Reshaping a minibinder against a Streptomyces ABC transporter subunit

The target is the ATP-binding protein of a Streptomyces ABC-2 type transport system, or possibly one domain of it. Its site offers an exposed strand edge, flanked by loops and a hydrophobic patch.

Target sequence: MVIMIEIRELTKRYGDVTAVDGLSFTAAAGRVTGLLGPGGVGKTTTLQVLLGLDAPSAGSAAIGGRTYGDRPPGPREVGSLLDTHAVYCPHVGNTARECLAGMARRHGIPRRRVDEVLELVGLAEVEQRRVGRFSLGMRQQLGIACALLGDPPVLVLDEPLNGLDQPRLAWAGDLFRRLAAEGRTVLLSGQLPAELAAMADELVVLARGEPAAGARMARTAGPDGGPRVSVRTPDVAVLTALLADEGASVVLNPDKSLTVTGLSAQRIGDVAFLNVVPLHELTTERFTL

Starting binder, 63 residues: PSMRIIVVANGKRQTIYLSSDPDLPDGSVGINIPSEDGDLVLDEEMAELLDELIEATAERLRQ

This is the structural model for those sequences.
Amino acid sequence: MVIMIEIRELTKRYGDVTAVDGLSFTAAAGRVTGLLGPGGVGKTTTLQVLLGLDAPSAGSAAIGGRTYGDRPPGPREVGSLLDTHAVYCPHVGNTARECLAGMARRHGIPRRRVDEVLELVGLAEVEQRRVGRFSLGMRQQLGIACALLGDPPVLVLDEPLNGLDQPRLAWAGDLFRRLAAEGRTVLLSGQLPAELAAMADELVVLARGEPAAGARMARTAGPDGGPRVSVRTPDVAVLTALLADEGASVVLNPDKSLTVTGLSAQRIGDVAFLNVVPLHELTTERFTL
Amino acid sequence: PSMRIIVVANGKRQTIYLSSDPDLPDGSVGINIPSEDGDLVLDEEMAELLDELIEATAERLRQ
């Protein structure tokens, strides 16, 4: 039993502006999925539709098969962080503990959970400090604590790494990976490749399409030239059998590499990935990055 | 260890596969970018972002 996030042909328009255009991806339970892209590419809009805070123009966004139309999920269903100002600052004098306790009371969450999340995010020693005196990083830690308060099986976090220095980035990465390893679905967005690459198990990049003048990248400079793919794996017999079942021709070379014809490198990669076959090398003849 | 990077633009997608084996000398990372899947063309800013992501992912897999 797993709760996964499914985005299916999601389109969202605001007047003449298309904020999200035909987006499809999944975020699996037990993994950290990163949604990467520059500002304005549709990351926040996607998460808002997923959380029932806005409606799709076409397509769907579901968590565990459920769409959240006009009724956003409760904190025990989905932990979310979308707008740090909306979460953290009802009053100048509120402490971190008071903010969390108020939220816990509104949602019937036990008081001891407040203690647990303060400890999880490293705010226990400053829990009596007014939120108005928090650094930007401490405010992000509080936002993450709020998202964790209901002990949810699903986390949807928009830009949770903003304002974190290197120690806090390392801490956040460890936390998110641990939460996912416990079976939770973790979807988080960001703009910086290095930060997301360090912690995500899968990455989804929202890209702007070609402008009229067109600029092209390595994927177009190095097309898959055809049927010959060089593969190295410690599990030669297993992979050979899997690829042969897909109709590929597989040749074991004297240097222990496999030459595979009849399947694309992408299909070979997917077969190996889905069957937990490690690949030391997966290279088409035409280019390597 | 391995990683999938899924690039989505204009309603199309393309997948990039990175894999390494810590038993290999020098920490080699294999990168495969199927050029004909999705037939995506990216603007220069997005191409640079994707290059940076691939490099960072490869560096993580080398460790």

The binder's first strand pairs with target L203, V205 and A207, while its helix lies over target L36 and P193. All structures here are predicted, and every change in binding is computed from them rather than measured. Each round makes replacements in the reference, meaning the best binder so far.

The first round tries S2N/R4E/G11D/R60W. Binder R4 forms a salt bridge with target E202, and R60 hydrogen-bonds to the backbone of target A197 and A200. The prediction, in summary, is a setback. The binder shifts, and its W60 finds contacts with target A197 and A198, but E4 now sits near the equally negative target E202. Turning an attraction into a repulsion is a likely cost.

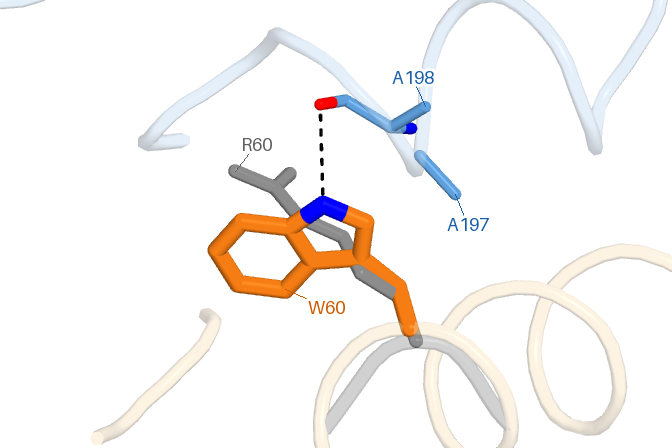
R60W beside target A197 and A198, with the old side chain in gray, the new one in orange and target residues in blue. Dashes in these pictures mark polar contacts in a single prediction; the text goes by what most predictions agree on, which may be fewer bonds.

Next comes E36Y/L42M. Binder E36 has no lasting partner, and L42 only grazes target A207, R208, R216 and M217. Introduced into the binder, the pair lowers predicted affinity. Neither new side chain makes more than a glancing contact, and the pose moves, separating binder V7 from target V205 and breaking the backbone bond from binder V41 to target E210. Those losses may explain the decline.

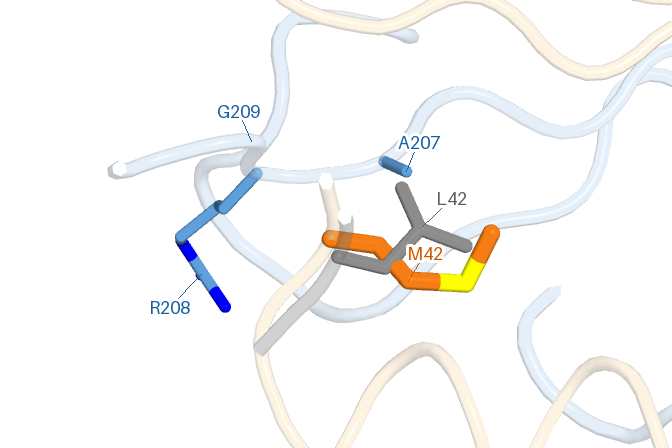
L42M near target A207, R208 and G209.

V8I/I31T alters binder V8, which rests against target L23, and I31, which has no stable contact. When binding is modelled, the pair neither helps nor hurts. I8 keeps the strand pairing and also reaches target V204, while binder M3 slips off target E202. Position 8 appears to have room for another methyl group, but the starting design remains the reference.

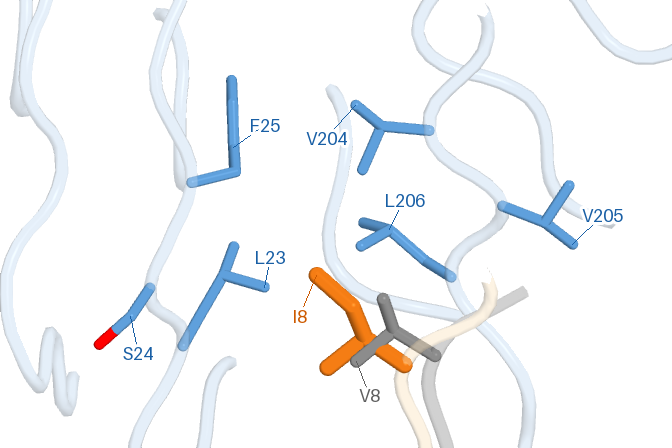
V8I among target L23, F25, V204 and V205.

In L24I/I33V/E45D/L53Y, binder L24 starts against target H280, E45 in a salt bridge with target R208, and L53 nestled among target L36, P193 and L203. The computed result is much weaker binding. No reliable pose emerges, so the new contacts are unknown. Tyrosine may be too large and polar for the hydrophobic patch, and aspartate may be too short to keep the bridge.

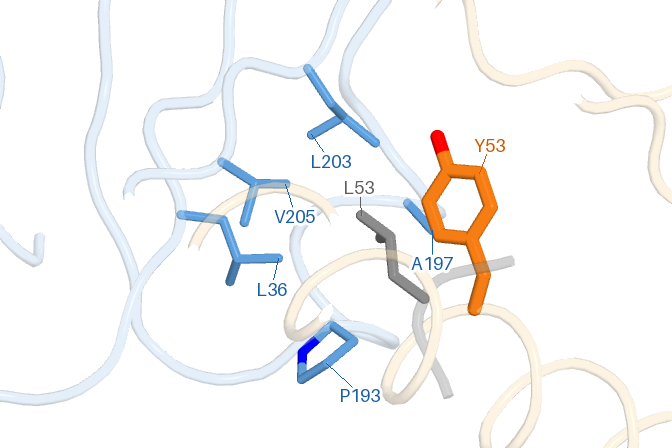
L53Y overlaid on the reference pose, with target L36, P193 and L203.

E36K/L53F reverses the charge of the unengaged binder E36 and again replaces the leucine facing target L36, P193 and L203. The predicted interaction suffers, and the binder cannot be placed with confidence. Both aromatic replacements at position 53 thus accompany a loss, suggesting a space suited to leucine, although neither is tested alone.

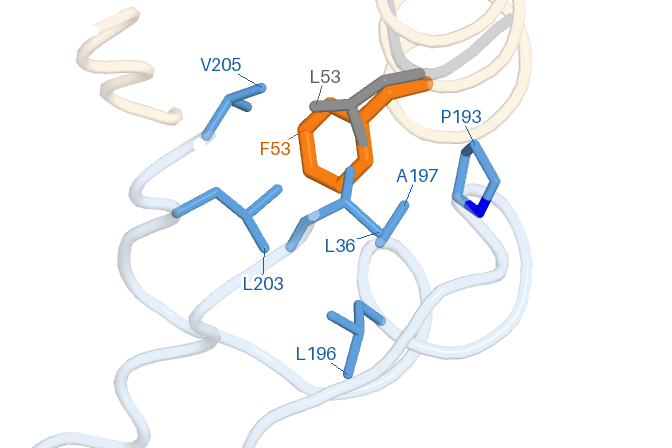
L53F overlaid on the reference pose, with target L36, P193, L196 and L203.

The next round is I6L/G30S/N32E/L40I. Binder I6 makes backbone hydrogen bonds with target L203 and V205, N32 leans on target L282, and G30 and L40 touch little or nothing. The set seems to enhance predicted affinity and becomes the reference. L6 keeps the backbone bonds and adds packing against target F25 and V204, perhaps because leucine branches farther from the backbone. E32 has no steady partner, but binder I33 now meets target T240, and binder L50 and I54 meet target A237. The broader hydrophobic contact plausibly explains the gain, which cannot be assigned to one replacement.

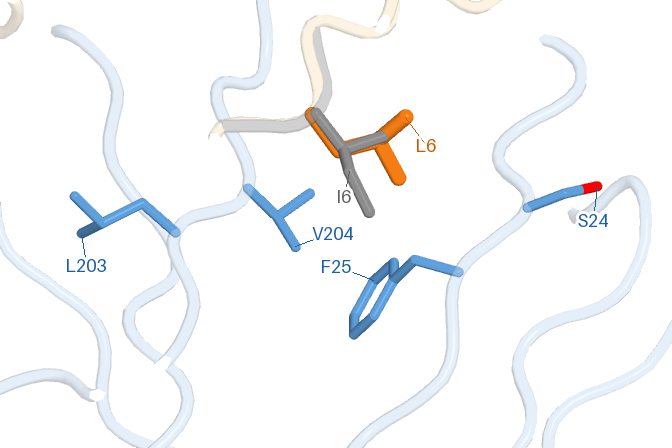
I6L with target S24, F25, L203 and V204.

L6I/V8N/V29I edits binder L6, lying against target F25 and V204, V8, against target L23, and V29, whose backbone now bonds to target L252. In summary, the predicted change is neutral, and the reference stands. I6 trades target F25 for E202, N8 adds a hydrogen bond to the backbone of target S24, and all three positions keep their backbone pairing. Either gains offset losses, or leucine at position 6 is not essential to the earlier improvement.

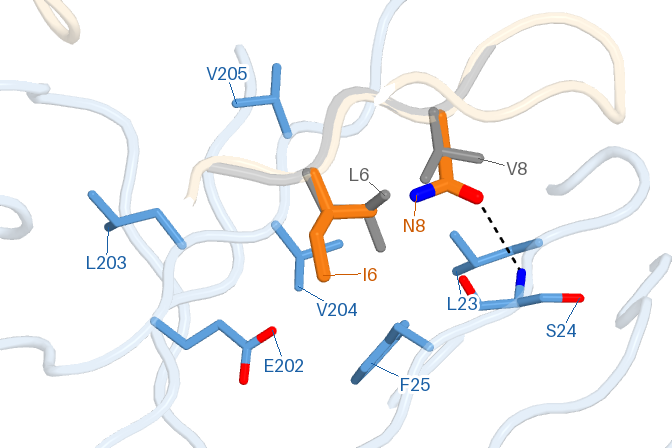
V8N and L6I along target L23, S24, F25, E202 and V204.

D39N/L42R/R62K replaces binder D39, which contacts target M217, L42, which brushes target A207, and R62, which lies on target P254. With these introduced, predicted affinity is badly compromised. R42 reaches target A212, V238 and the backbone of N275, but N39 and K62 give up most or all of the old contacts. The binder helix also loses its salt bridge from E45 to target R208, along with packing on target P38 and L36. The new arginine contacts probably cannot make up for a less well seated helix.

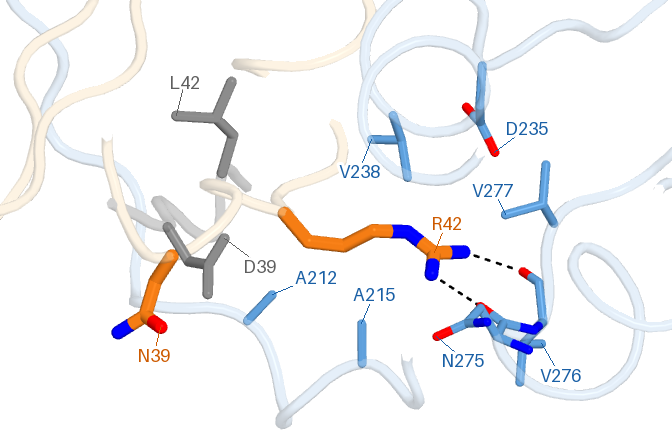
L42R and D39N with target A212, V238 and N275.

D39N/L50P/A56V/R62N revisits the binder residues facing target M217 and P254, adding L50, which sits on target A237, and A56, which skims target A194. Evaluated in the model, the set hurts binding severely and yields no trustworthy pose. Proline is the chief suspect, since it lacks the amide hydrogen needed in the middle of a helix.

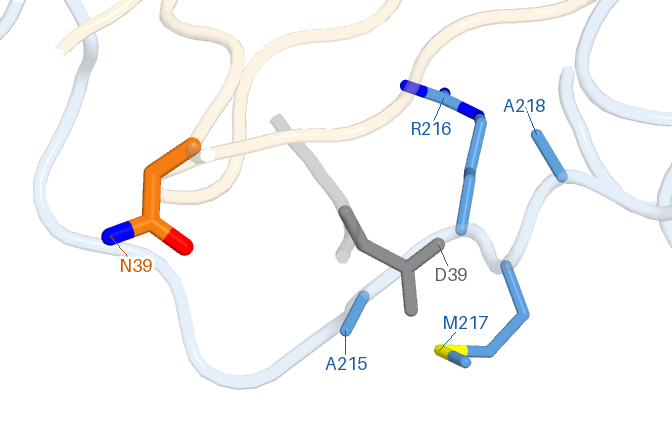
D39N overlaid on the reference pose, near target R216 and M217.

In I5V/V8W/I33Q, the outgoing binder residues are I5 on target L203, V8 on target L23, and I33 on target T240 and A241. The computation gives weaker binding. V5 keeps its partner and W8 spreads over target G22 to S24, but binder G11 loses its backbone bond to target D21. Q33 moves to target M217 through T220. The bulky tryptophan may displace the neighboring turn, and glutamine may be a poor match for the target helix.

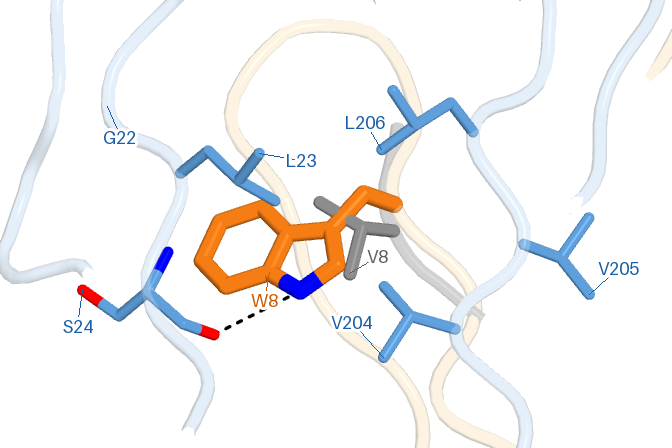
V8W beside target G22, L23 and S24.

G27Y/V41Q changes two binder loop residues with only slight contacts, G27 near target L252 and P254, and V41 near target E210. The modelled interaction is essentially unaffected, so the pair is not kept. Y27 finds no partner. Q41 makes a backbone bond with target E210, possibly balanced by lost packing on target A237, T240 and A241.

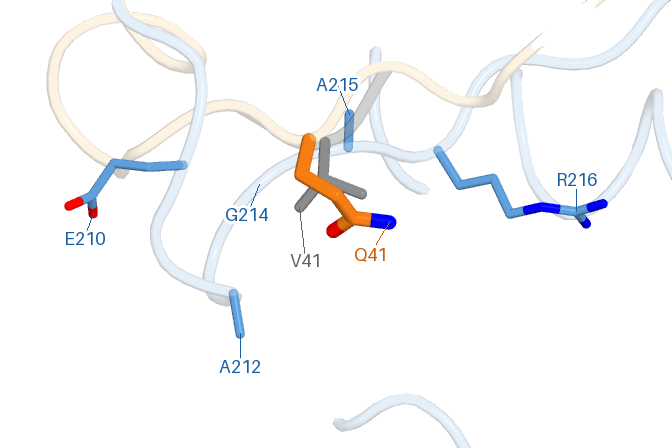
V41Q near target E210, G214 and R216.

I33V/M46S shortens binder I33, which touches target T240 and A241, and M46, which lies against target P38, A207 and R208. The pair appears to raise predicted affinity and is carried forward. V33 has no steady contact, while S46 stays on target A207 and hydrogen-bonds to the backbone of target R208. Binder D43 gains its own backbone bond to that arginine, and E45 settles on target P38, though L49 leaves target P193. A small polar residue may let the start of the helix sit closer to the target loop, but serine is not tested separately.

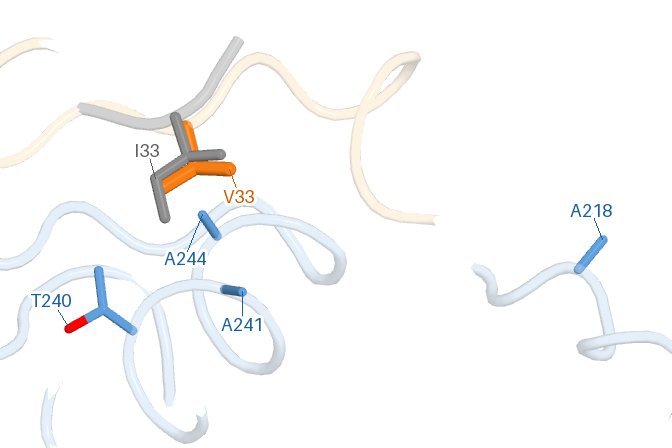
I33V with target T240, A241 and A244.

S20R/P34V/D51S involves two binder residues without stable contacts, plus D51, which bonds to the backbone of target A237 but lies against the negative target D235. The summary here is a predicted improvement, and this variant becomes the reference. R20 and V34 remain unengaged. S51 hydrogen-bonds to the backbone of target V236 and A237, binder V33 reaches target A244, and L53 adds target A197. Relief of charge repulsion is a reasonable explanation, although binder D39 now approaches target D245, and removing the proline could also matter.

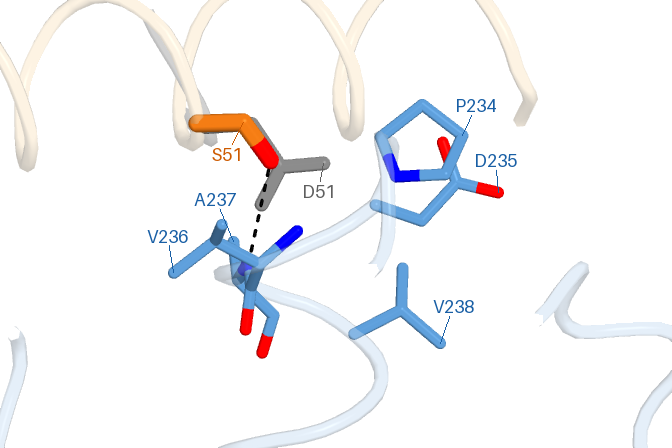
D51S beside target D235, V236 and A237.

I5L/A9K/I31F/D43Q replaces binder I5 and A9, which rest on target L203 and A207, I31, now against target T240 and L252, and D43, which holds target R208 by a backbone bond and a salt bridge. Introduced together, they sharply reduce expected affinity, and no dependable pose is found. Lysine and phenylalanine may crowd close-fitting positions, while glutamine gives up the attraction to the arginine.

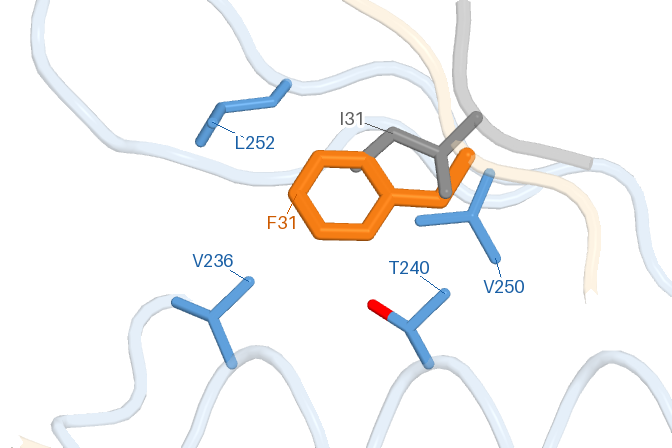
I31F overlaid on the reference pose, with target V236, T240, V250 and L252.

S46E/L50R/A56F/A58G works along the binder helix, where S46 bonds to target R208, L50 covers target A237, A56 meets target A194, and A58 grazes target L252. On evaluation, the set greatly hurts predicted binding. E46 bonds to the backbone of target R208 and G209, R50 forms a salt bridge with target D245, and F56 covers target P193, A194 and A197. However, the backbone bonds from binder G11 to target D21 and from binder D43 to target R208 disappear. Larger side chains may push the binder out of position, and glycine may weaken the helix, so new contacts alone are a poor guide.

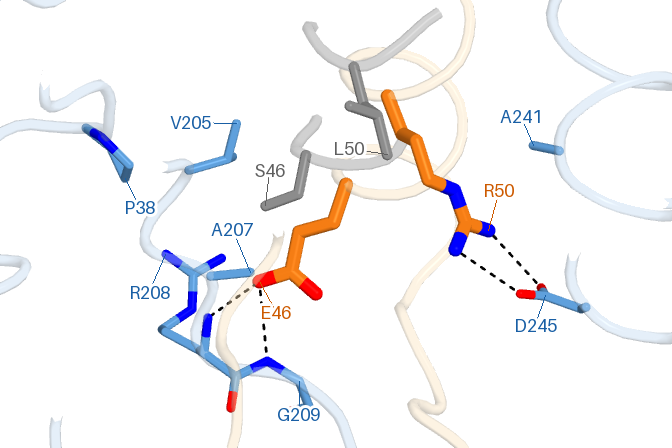
S46E and L50R with target R208, G209, A241 and D245.

The best design combines I6L/G30S/N32E/L40I, I33V/M46S and S20R/P34V/D51S. Its interface is modelled with confidence, and it is predicted to bind far better than the starting binder.

Final sequence: PSMRILVVANGKRQTIYLSRDPDLPDGSVSIEVVSEDGDIVLDEESAELLSELIEATAERLRQ

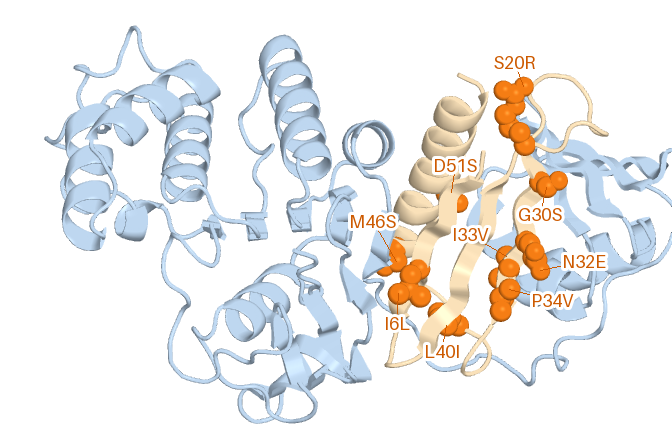
The whole final complex, with the target in pale blue, the binder in pale orange and side chains that differ from the start as orange spheres.

The predictions favor a binder that pairs with two target strands, through positions 6 and 8 along target L203 to A207, and positions 29 and 31 along target V250 to L252. Moderate aliphatic side chains suit these positions, and position 8 also tolerates asparagine. On the binder helix, the favored design has leucines at 49 and 53 over target L36, and aliphatic residues at 50 and 54 against target A237. Serines at 46 and 51 bond to the target backbone. Charges are matched, with binder R4 facing target E202 and binder D43 and E45 facing target R208.

The predictions disfavor variants with aromatics at binder positions 8, 31 or 53, long charged side chains at 9, 42, 46 or 50, proline or glycine within the helix, or an acid facing target E202 or D235. Because every replacement is tried alongside others, each of these preferences remains an inference.